# Side-chain replacements in a minibinder against an anti-sigma factor antagonist

The target is a bacterial anti-sigma factor antagonist.

Target sequence: MQTLLIRPRKTQLETTAILQPQGSLTNNSVTWFIHQVNAAVMSEKHFSVVIDMNQVDSIDSAGLMAIVNAMKLAQRANKRFCLCSVPRSVSMILELTQLDGVLEIFESISELDSIFEIAA

Starting binder sequence: SPPPPPAASEEEKKELKKEIMKLLDRLQELLKQLEKLLKEGGGGSEEYDRLIEQIEEIIKRLQELIKEYLAQ

Predicted structure:
Amino acid sequence: MQTLLIRPRKTQLETTAILQPQGSLTNNSVTWFIHQVNAAVMSEKHFSVVIDMNQVDSIDSAGLMAIVNAMKLAQRANKRFCLCSVPRSVSMILELTQLDGVLEIFESISELDSIFEIAA
Amino acid sequence: SPPPPPAASEEEKKELKKEIMKLLDRLQELLKQLEKLLKEGGGGSEEYDRLIEQIEEIIKRLQELIKEYLAQ
Repeated sequence: MQTLLIRPRKTQLETTAILQPQGSLTNNSVTWFIHQVNAAVMSEKHFSVVIDMNQVDSIDSAGLMAIVNAMKLAQRANKRFCLCSVPRSVSMILELTQLDGVLEIFESISELDSIFEIAA
Repeated sequence: SPPPPPAASEEEKKELKKEIMKLLDRLQELLKQLEKLLKEGGGGSEEYDRLIEQIEEIIKRLQELIKEYLAQ
């Protein structure tokens, strides 16, 4: 089950899309995730996309490549793309492959204000 | 006139993606084998040494292919 959250900010509902995939990001389930990410990246309502992985319990190569291609799509659309709450097994793979050097990763969704600019 | 064929870089990128996915799946499997071996008290064994070597070769190859994929 996949969910989309939009976190309000000062300008407000239209700056960050938060996707919270649940369960597995694997070959059998990743197509829905890809569709949701593409919609969020291409929407004129958002300038940043965050994937909150707090409820992801498994990932395979299809899920990993979906994340990489989502990052590339966001870059082409001039949008910021971030992961948070990455499971240890996934973060190990990202570190081993050096994808952690190109993916922006933070610990939890609660850090959004410190990561994105806030207009006073 | 007929439409031009797809660019060669698109076909190369698709094949590179497939190879990266194959190696990522293999890496995940080897990491599970390592975890199981360590739980069974096999650290420091010949099996451990061979498994580490396989993992290191896969990681090195993945880093090369991913850099190539991202550069396209």

All structures and outcomes here come from comparing computationally predicted interfaces, and none is measured.

## 1. D25K

The starting binder is the first reference, the best design so far against which a new one is judged. With D25K in helix 1, it is predicted to bind far more weakly. Binder Asp25 hydrogen-bonds to the backbone and side chain of target Ser61, whereas lysine only grazes that residue. A short carboxylate can accept hydrogen bonds that a long, positively charged side chain cannot, which probably explains the loss.

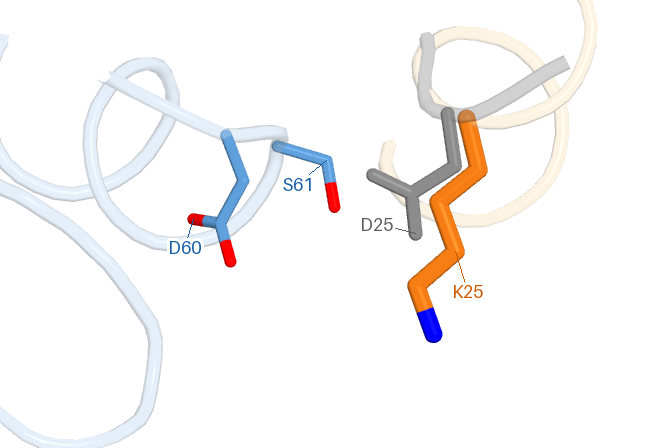
D25K beside target Asp60 and Ser61, with the old side chain in gray, the new one in orange and target residues in blue. Each close-up shows one of several predicted models, with close polar atoms joined by dashes; the text follows the consensus of the predictions, so the two can differ.

## 2. L24V

The replacement L24V, also in helix 1, gives a design predicted to bind more weakly. Binder Leu24 rests against target Ser61, Leu64 and Met65, and valine loses the contact with Met65. Valine is still hydrophobic but one carbon shorter, so reach appears to matter here.

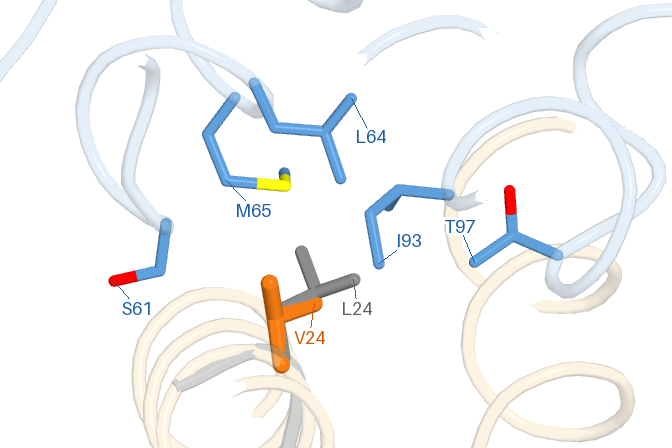
L24V with target Ser61, Leu64, Met65, Ile93 and Thr97.

## 3. D25S and L70E

Combining D25S in helix 1 with L70E in helix 2 makes predicted binding much weaker. In the reference, Asp25 bonds to target Ser61 and Leu70 lies against target Lys72 and Val102. The new design cannot be placed reliably on the target, so its contacts are unknown, and either replacement could be responsible.

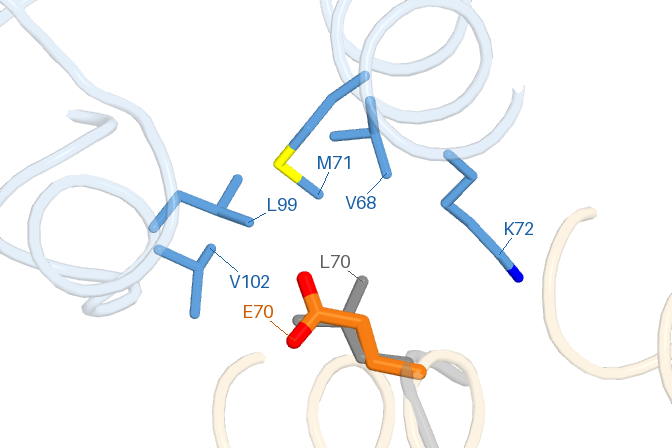
L70E, laid onto the reference pose, near target Val68, Met71, Lys72, Leu99 and Val102.

## 4. I66F

The design carrying I66F in helix 2 is predicted to bind far more tightly. Binder Ile66 contacts target Thr97 and Leu99. Phenylalanine keeps these neighbors and extends to target Met65 and Val68, so its larger ring seems to fill a hydrophobic space that isoleucine leaves partly empty. This design becomes the reference, and Phe66 is carried forward.

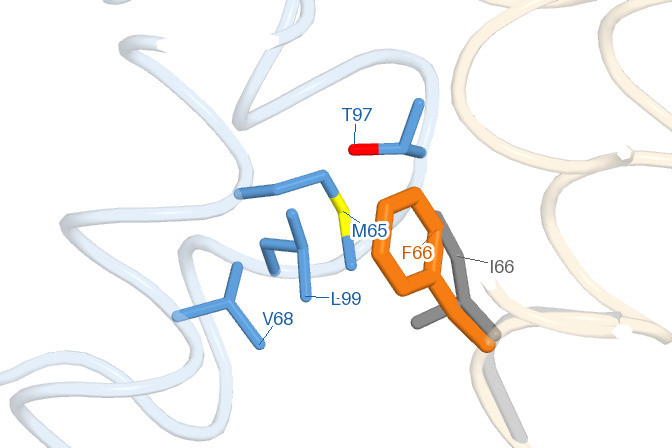
I66F among target Met65, Val68, Thr97 and Leu99.

## 5. P3H

P3H, in the binder's N-terminal loop, leaves predicted binding about the same. Neither proline nor histidine makes a lasting contact with the target, which fits the lack of effect. The reference keeps Pro3.

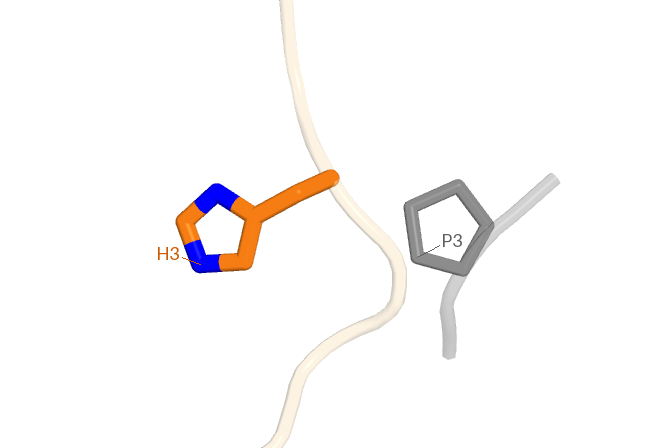
P3H, with the old binder laid onto the new pose and no target residue close enough to draw.

## 6. F66Y

With F66Y in helix 2, the binder is expected to bind much more weakly. Tyrosine touches the same target residues as phenylalanine: Met65, Val68, Thr97 and Leu99. Elsewhere, binder Asp25 loses its hydrogen bond to the backbone of target Ser61. The local contacts do not explain the drop, but the added hydroxyl may be costly to bury among largely nonpolar groups, or may nudge the binder out of alignment.

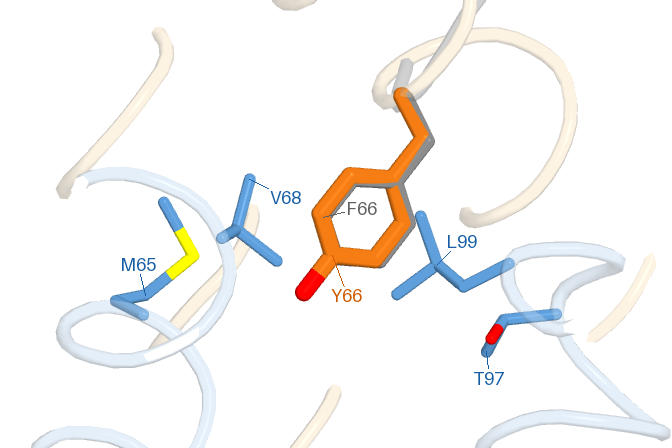
F66Y surrounded by target Met65, Val68, Thr97 and Leu99.

## 7. D25R and F66Y

This design pairs D25R with F66Y and is predicted to bind far more weakly. Binder Arg25 leans on target Ser61 without aspartate's hydrogen bonds, while Tyr66 keeps target Val68, Thr97 and Leu99 but loses Met65. Binder Gln28 gains a contact with target Asp60 and a bond to the Ser61 backbone, apparently too little to compensate. F66Y is damaging alone, so arginine's share is uncertain.

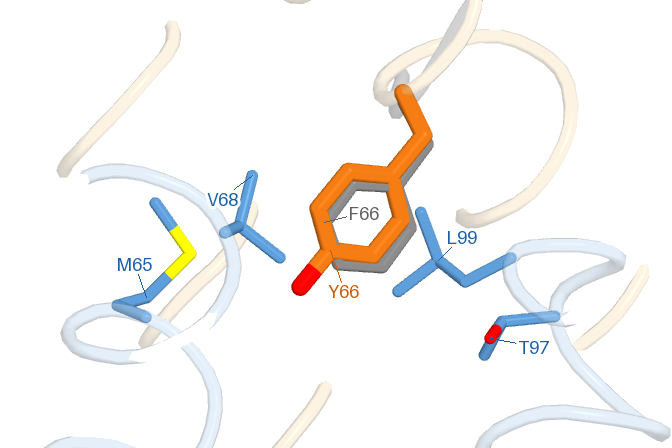
F66Y in the paired design, with target Met65, Val68, Thr97 and Leu99.

## 8. L24Y and Q28F

L24Y and Q28F put aromatic rings on successive turns of helix 1, and modelled binding weakens sharply. Compared with leucine, binder Tyr24 keeps target Ser61 and Leu64 but trades Met65 for Asp60 and Ile93. Binder Gln28 bonds to the backbone of target Ile59 and touches Ile93, whereas Phe28 finds no stable partner. Binder Asp25 also loses its bond to the Ser61 backbone, suggesting that the added bulk disturbs this region.

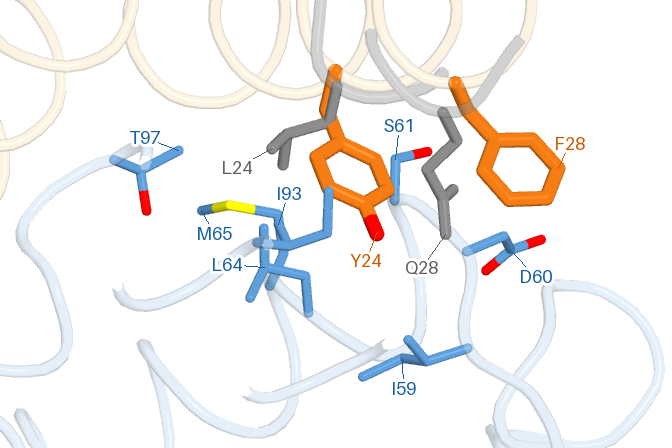
L24Y and Q28F with target Ile59, Asp60, Ser61, Leu64, Met65 and Ile93.

## 9. D25E and L31V

The helix 1 replacements D25E and L31V yield a design predicted to bind far more weakly. Binder Glu25 still touches and hydrogen-bonds to target Ser61, but the bond to its backbone is gone. Binder Leu31 lies against target Met92 and Leu96, while valine merely brushes Met92. Each replacement preserves chemical character and alters length, so geometry is the likely problem, though their effects cannot be separated.

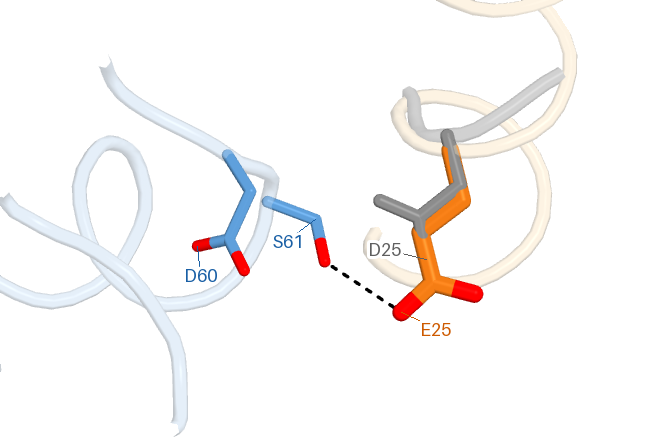
D25E next to target Asp60 and Ser61.

## 10. L70E

On its own, L70E near the end of helix 2 greatly weakens predicted binding. In the current reference, Leu70 sits against target Lys72, and glutamate makes only glancing contact with Met71 and Lys72. An acid beside a lysine might look attractive, but no salt bridge appears. Much of a lysine side chain is hydrocarbon, and leucine plausibly makes use of that surface.

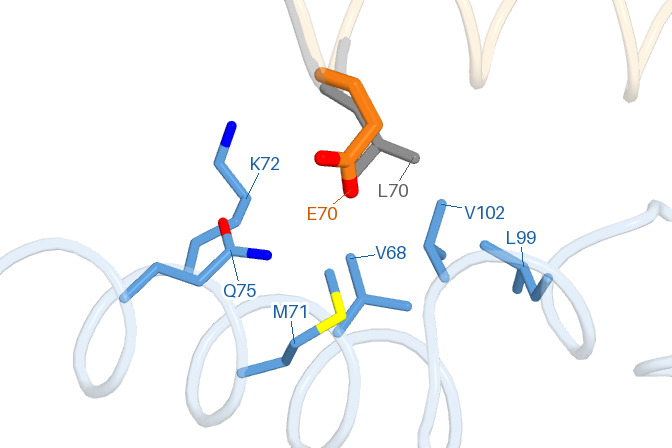
L70E with target Val68, Met71, Lys72, Gln75, Leu99 and Val102.

## 11. M21F and D25A

With M21F and D25A together in helix 1, the design is computed to bind much more weakly. Binder Met21 spans target Ser61, Ala62 and Met65. Phenylalanine loses Met65, as does binder Lys17. Ala25 has no side-chain group for hydrogen bonding and scarcely reaches Ser61. Binder Gln28 again picks up target Asp60 and the Ser61 backbone, but these gains seem unable to offset the combined losses.

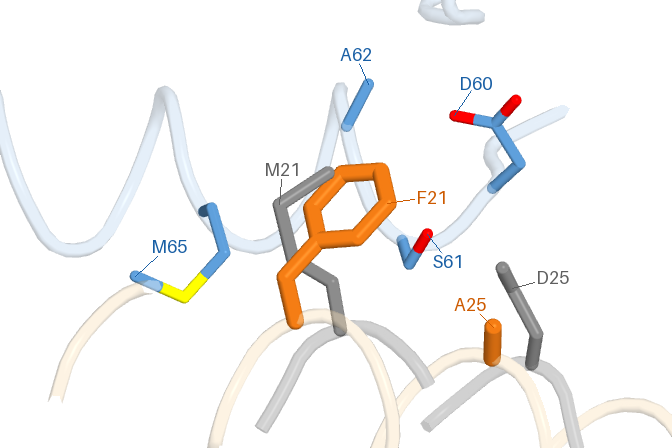
M21F and D25A beside target Asp60, Ser61, Ala62 and Met65.

## 12. F66L and Y69D

F66L and Y69D remove aromatic rings from helix 2, and the result is predicted to bind far more weakly. Binder Leu66 retains target Thr97 and Leu99 but gives up Met65 and Val68. Binder Tyr69 covers target Met65, Val68, Asn69 and Lys72 and hydrogen-bonds to Asn69. Aspartate loses all this, keeping a backbone hydrogen bond to Lys72 and adding a salt bridge with it.

Binder Lys17 gains a bond to target Asn69 but also nears the like charge of Lys72. The new polar contacts appear to be a poor exchange for the lost packing.

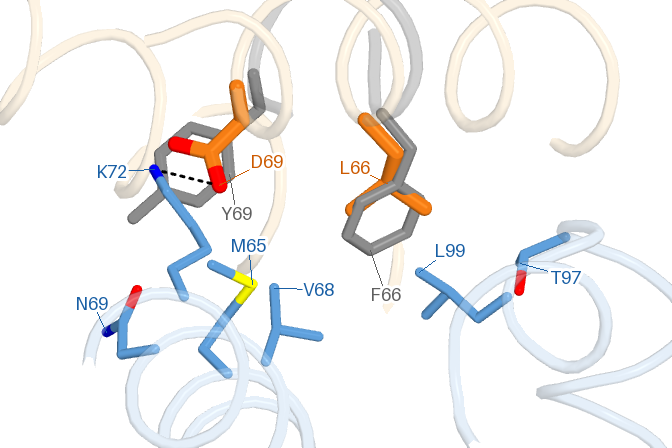
F66L and Y69D with target Met65, Val68, Asn69, Lys72, Thr97 and Leu99.

## 13. L70K

The replacement L70K in helix 2 leads to much weaker predicted binding. The binder shifts on the target, and Lys70 rests on target Val102 rather than on Lys72, leucine's partner. Repulsion between the lysines may contribute. However, glutamate also fares badly here, so the loss of a hydrophobic side chain is the explanation that covers both charges.

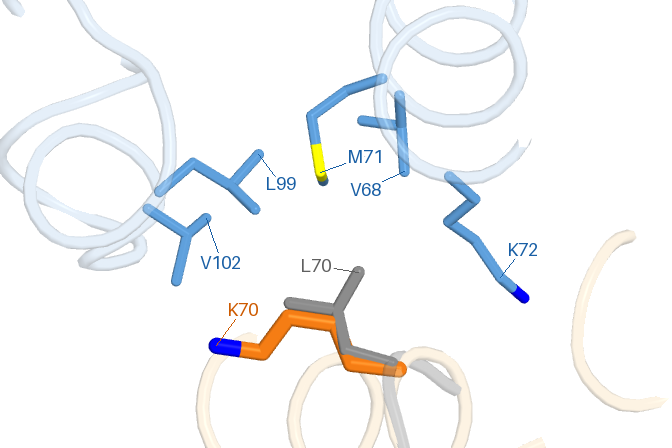
L70K near target Val68, Met71, Lys72, Leu99 and Val102.

## 14. F66Y and L70A

A design with F66Y and L70A, both in helix 2, is expected to bind far more weakly. The reference uses Phe66 against target Met65, Val68, Thr97 and Leu99, and Leu70 against Lys72. No trustworthy arrangement emerges for the new complex, so contacts cannot explain the result. Since F66Y alone causes a large drop, this says little about alanine.

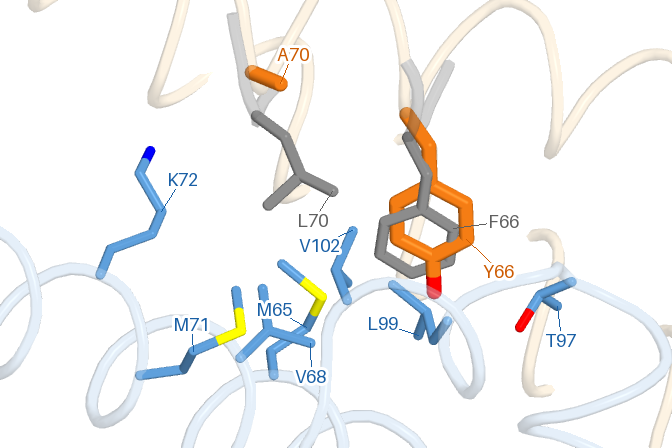
F66Y and L70A, laid onto the reference pose, with target Met65, Val68, Met71, Lys72, Thr97 and Leu99.

## 15. M21F

Made alone, M21F in helix 1 produces a binder predicted to bind much more weakly. Phenylalanine touches target Ser61, Ala62 and Met65, just as methionine does. Binder Gln28 gains contact with target Asp60, but binder Asp25 loses its bond to the Ser61 backbone. A rigid ring may fit less easily than flexible methionine, disturbing the hydrogen bonding one helical turn away.

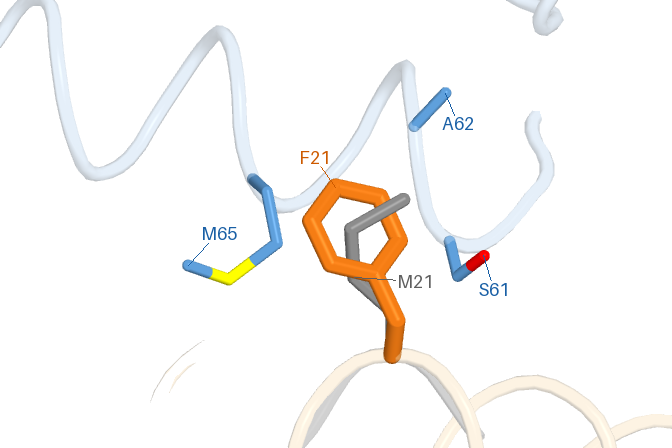
M21F against target Ser61, Ala62 and Met65.

## 16. Q28I and I59S

Q28I in helix 1 and I59S in helix 2 give a design predicted to bind more tightly. Binder Ile28 gives up glutamine's bond to the backbone of target Ile59, keeps Ile93 and adds contact with Asp60. Binder Ser59 touches target Leu96, as the isoleucine it replaces does, and binder Gln63 gains a hydrogen bond to target Gln98.

Better packing at position 28 may outweigh the lost bond, but neither replacement is tested alone. Both join Phe66 in the new reference.

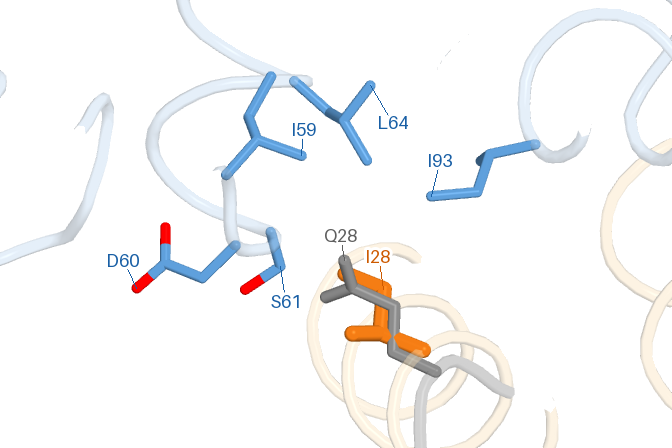
Q28I with target Ile59, Asp60, Ser61, Leu64 and Ile93.

## 17. K17R and Y69R

When K17R in helix 1 accompanies Y69R in helix 2, predicted binding becomes far weaker. In the reference, Lys17 and Tyr69 both lie on target Met65, and Tyr69 also engages Val68, Asn69 and Lys72. The new binder sits differently, with Arg17 skimming target Gln75 and Asn78 and Arg69 hydrogen-bonding to Gln75. Losing the tyrosine ring may undermine the original placement, although Arg17 could also contribute.

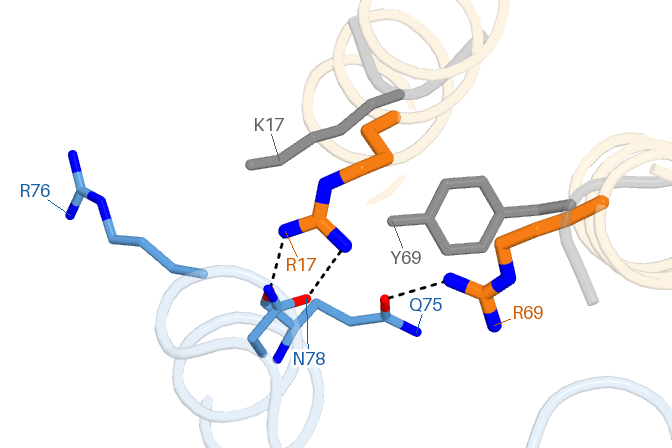
K17R and Y69R, with the old binder laid onto the new pose, near target Gln75, Arg76 and Asn78.

## 18. P3H and L70I

With P3H in the N-terminal loop and L70I in helix 2, the design is predicted to bind about as tightly as the reference. Binder position 3 still has no persistent target contact. Leu70 in this reference touches target Met71, Lys72 and Val102. Isoleucine keeps only Met71, while binder Tyr69 gains packing against target Asn69. Hydrophobic character may therefore matter more at position 70 than exact shape. Neither replacement is kept.

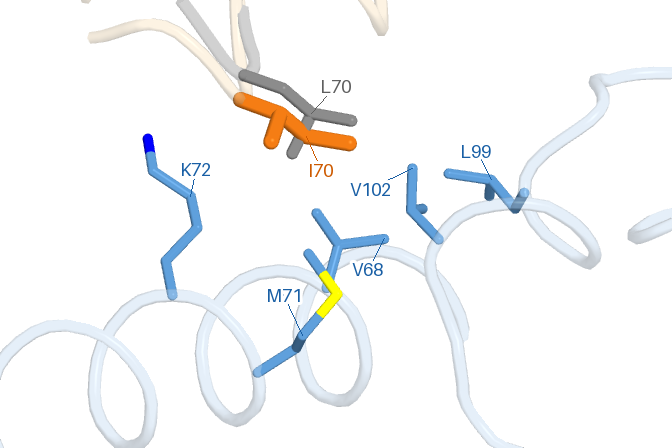
L70I beside target Val68, Met71, Lys72, Leu99 and Val102.

## 19. Q72I

Q72I, at the binder's C-terminus, makes no appreciable difference to predicted binding. Glutamine and isoleucine each only graze target Lys72, so the added hydrophobic surface probably has little to rest against. The reference is unchanged.

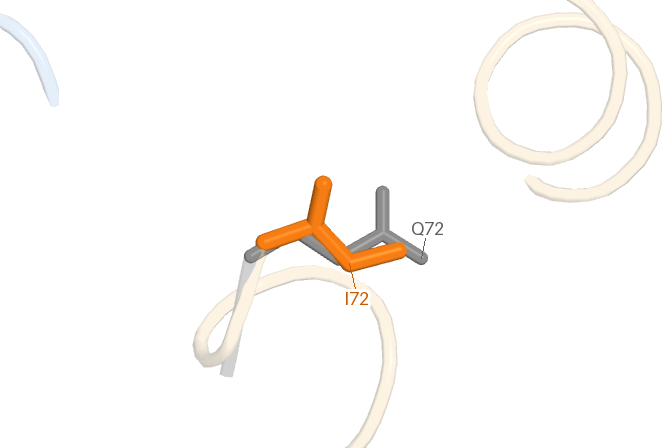
Q72I, with no target residue near enough to be drawn.

## The best design

The best design is design 16, which carries Q28I, I59S and I66F. It is predicted to bind far more tightly than the starting binder, and its interface is modelled with confidence.

Final binder sequence: SPPPPPAASEEEKKELKKEIMKLLDRLIELLKQLEKLLKEGGGGSEEYDRLIEQIEEISKRLQELFKEYLAQ

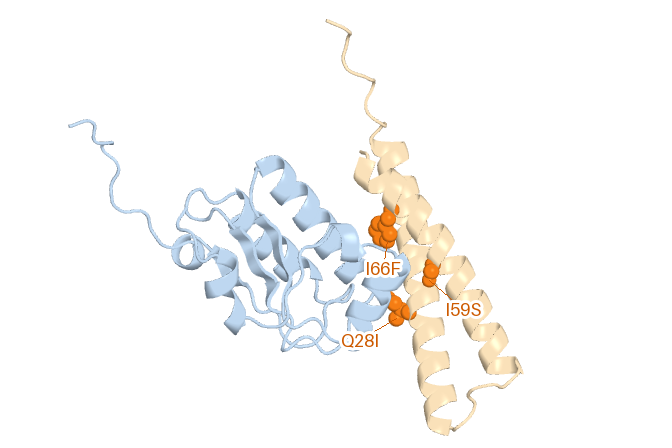
The final complex, with the target in pale blue, the binder in pale orange and the side chains changed by Q28I, I59S and I66F as orange spheres.

## What this target wants from a binder

On binder helix 1, the predictions favor aspartate at position 25, hydrogen-bonded to the backbone and side chain of target Ser61. Around it they favor nonaromatic, hydrophobic side chains: Met21 and Leu24 over the target surface from Ser61 to Met65, and Leu31 against Met92 and Leu96. Binder Lys17 and Ile20 add cover over Met65. Binder Ile28, against target Asp60 and Ile93, is favored as a pair with Ser59.

On helix 2, they favor phenylalanine at position 66, reaching from target Thr97 and Leu99 to Met65 and Val68, and leucine or isoleucine at position 70. Tyr69 supplies both packing and hydrogen bonding and appears worth keeping, though it is only replaced alongside other residues. Binder Ile55, Ser59, Leu62 and Gln63 line the target stretch from Leu96 to Gln98.

The predictions disfavor lysine at binder position 25, and every paired design that removes Asp25 also does poorly. They likewise argue against phenylalanine at 21, the shorter valine at 24, a ring hydroxyl at 66 and either charge at 70. The replacements tried near the binder's ends, at positions 3 and 72, leave predicted binding essentially unchanged.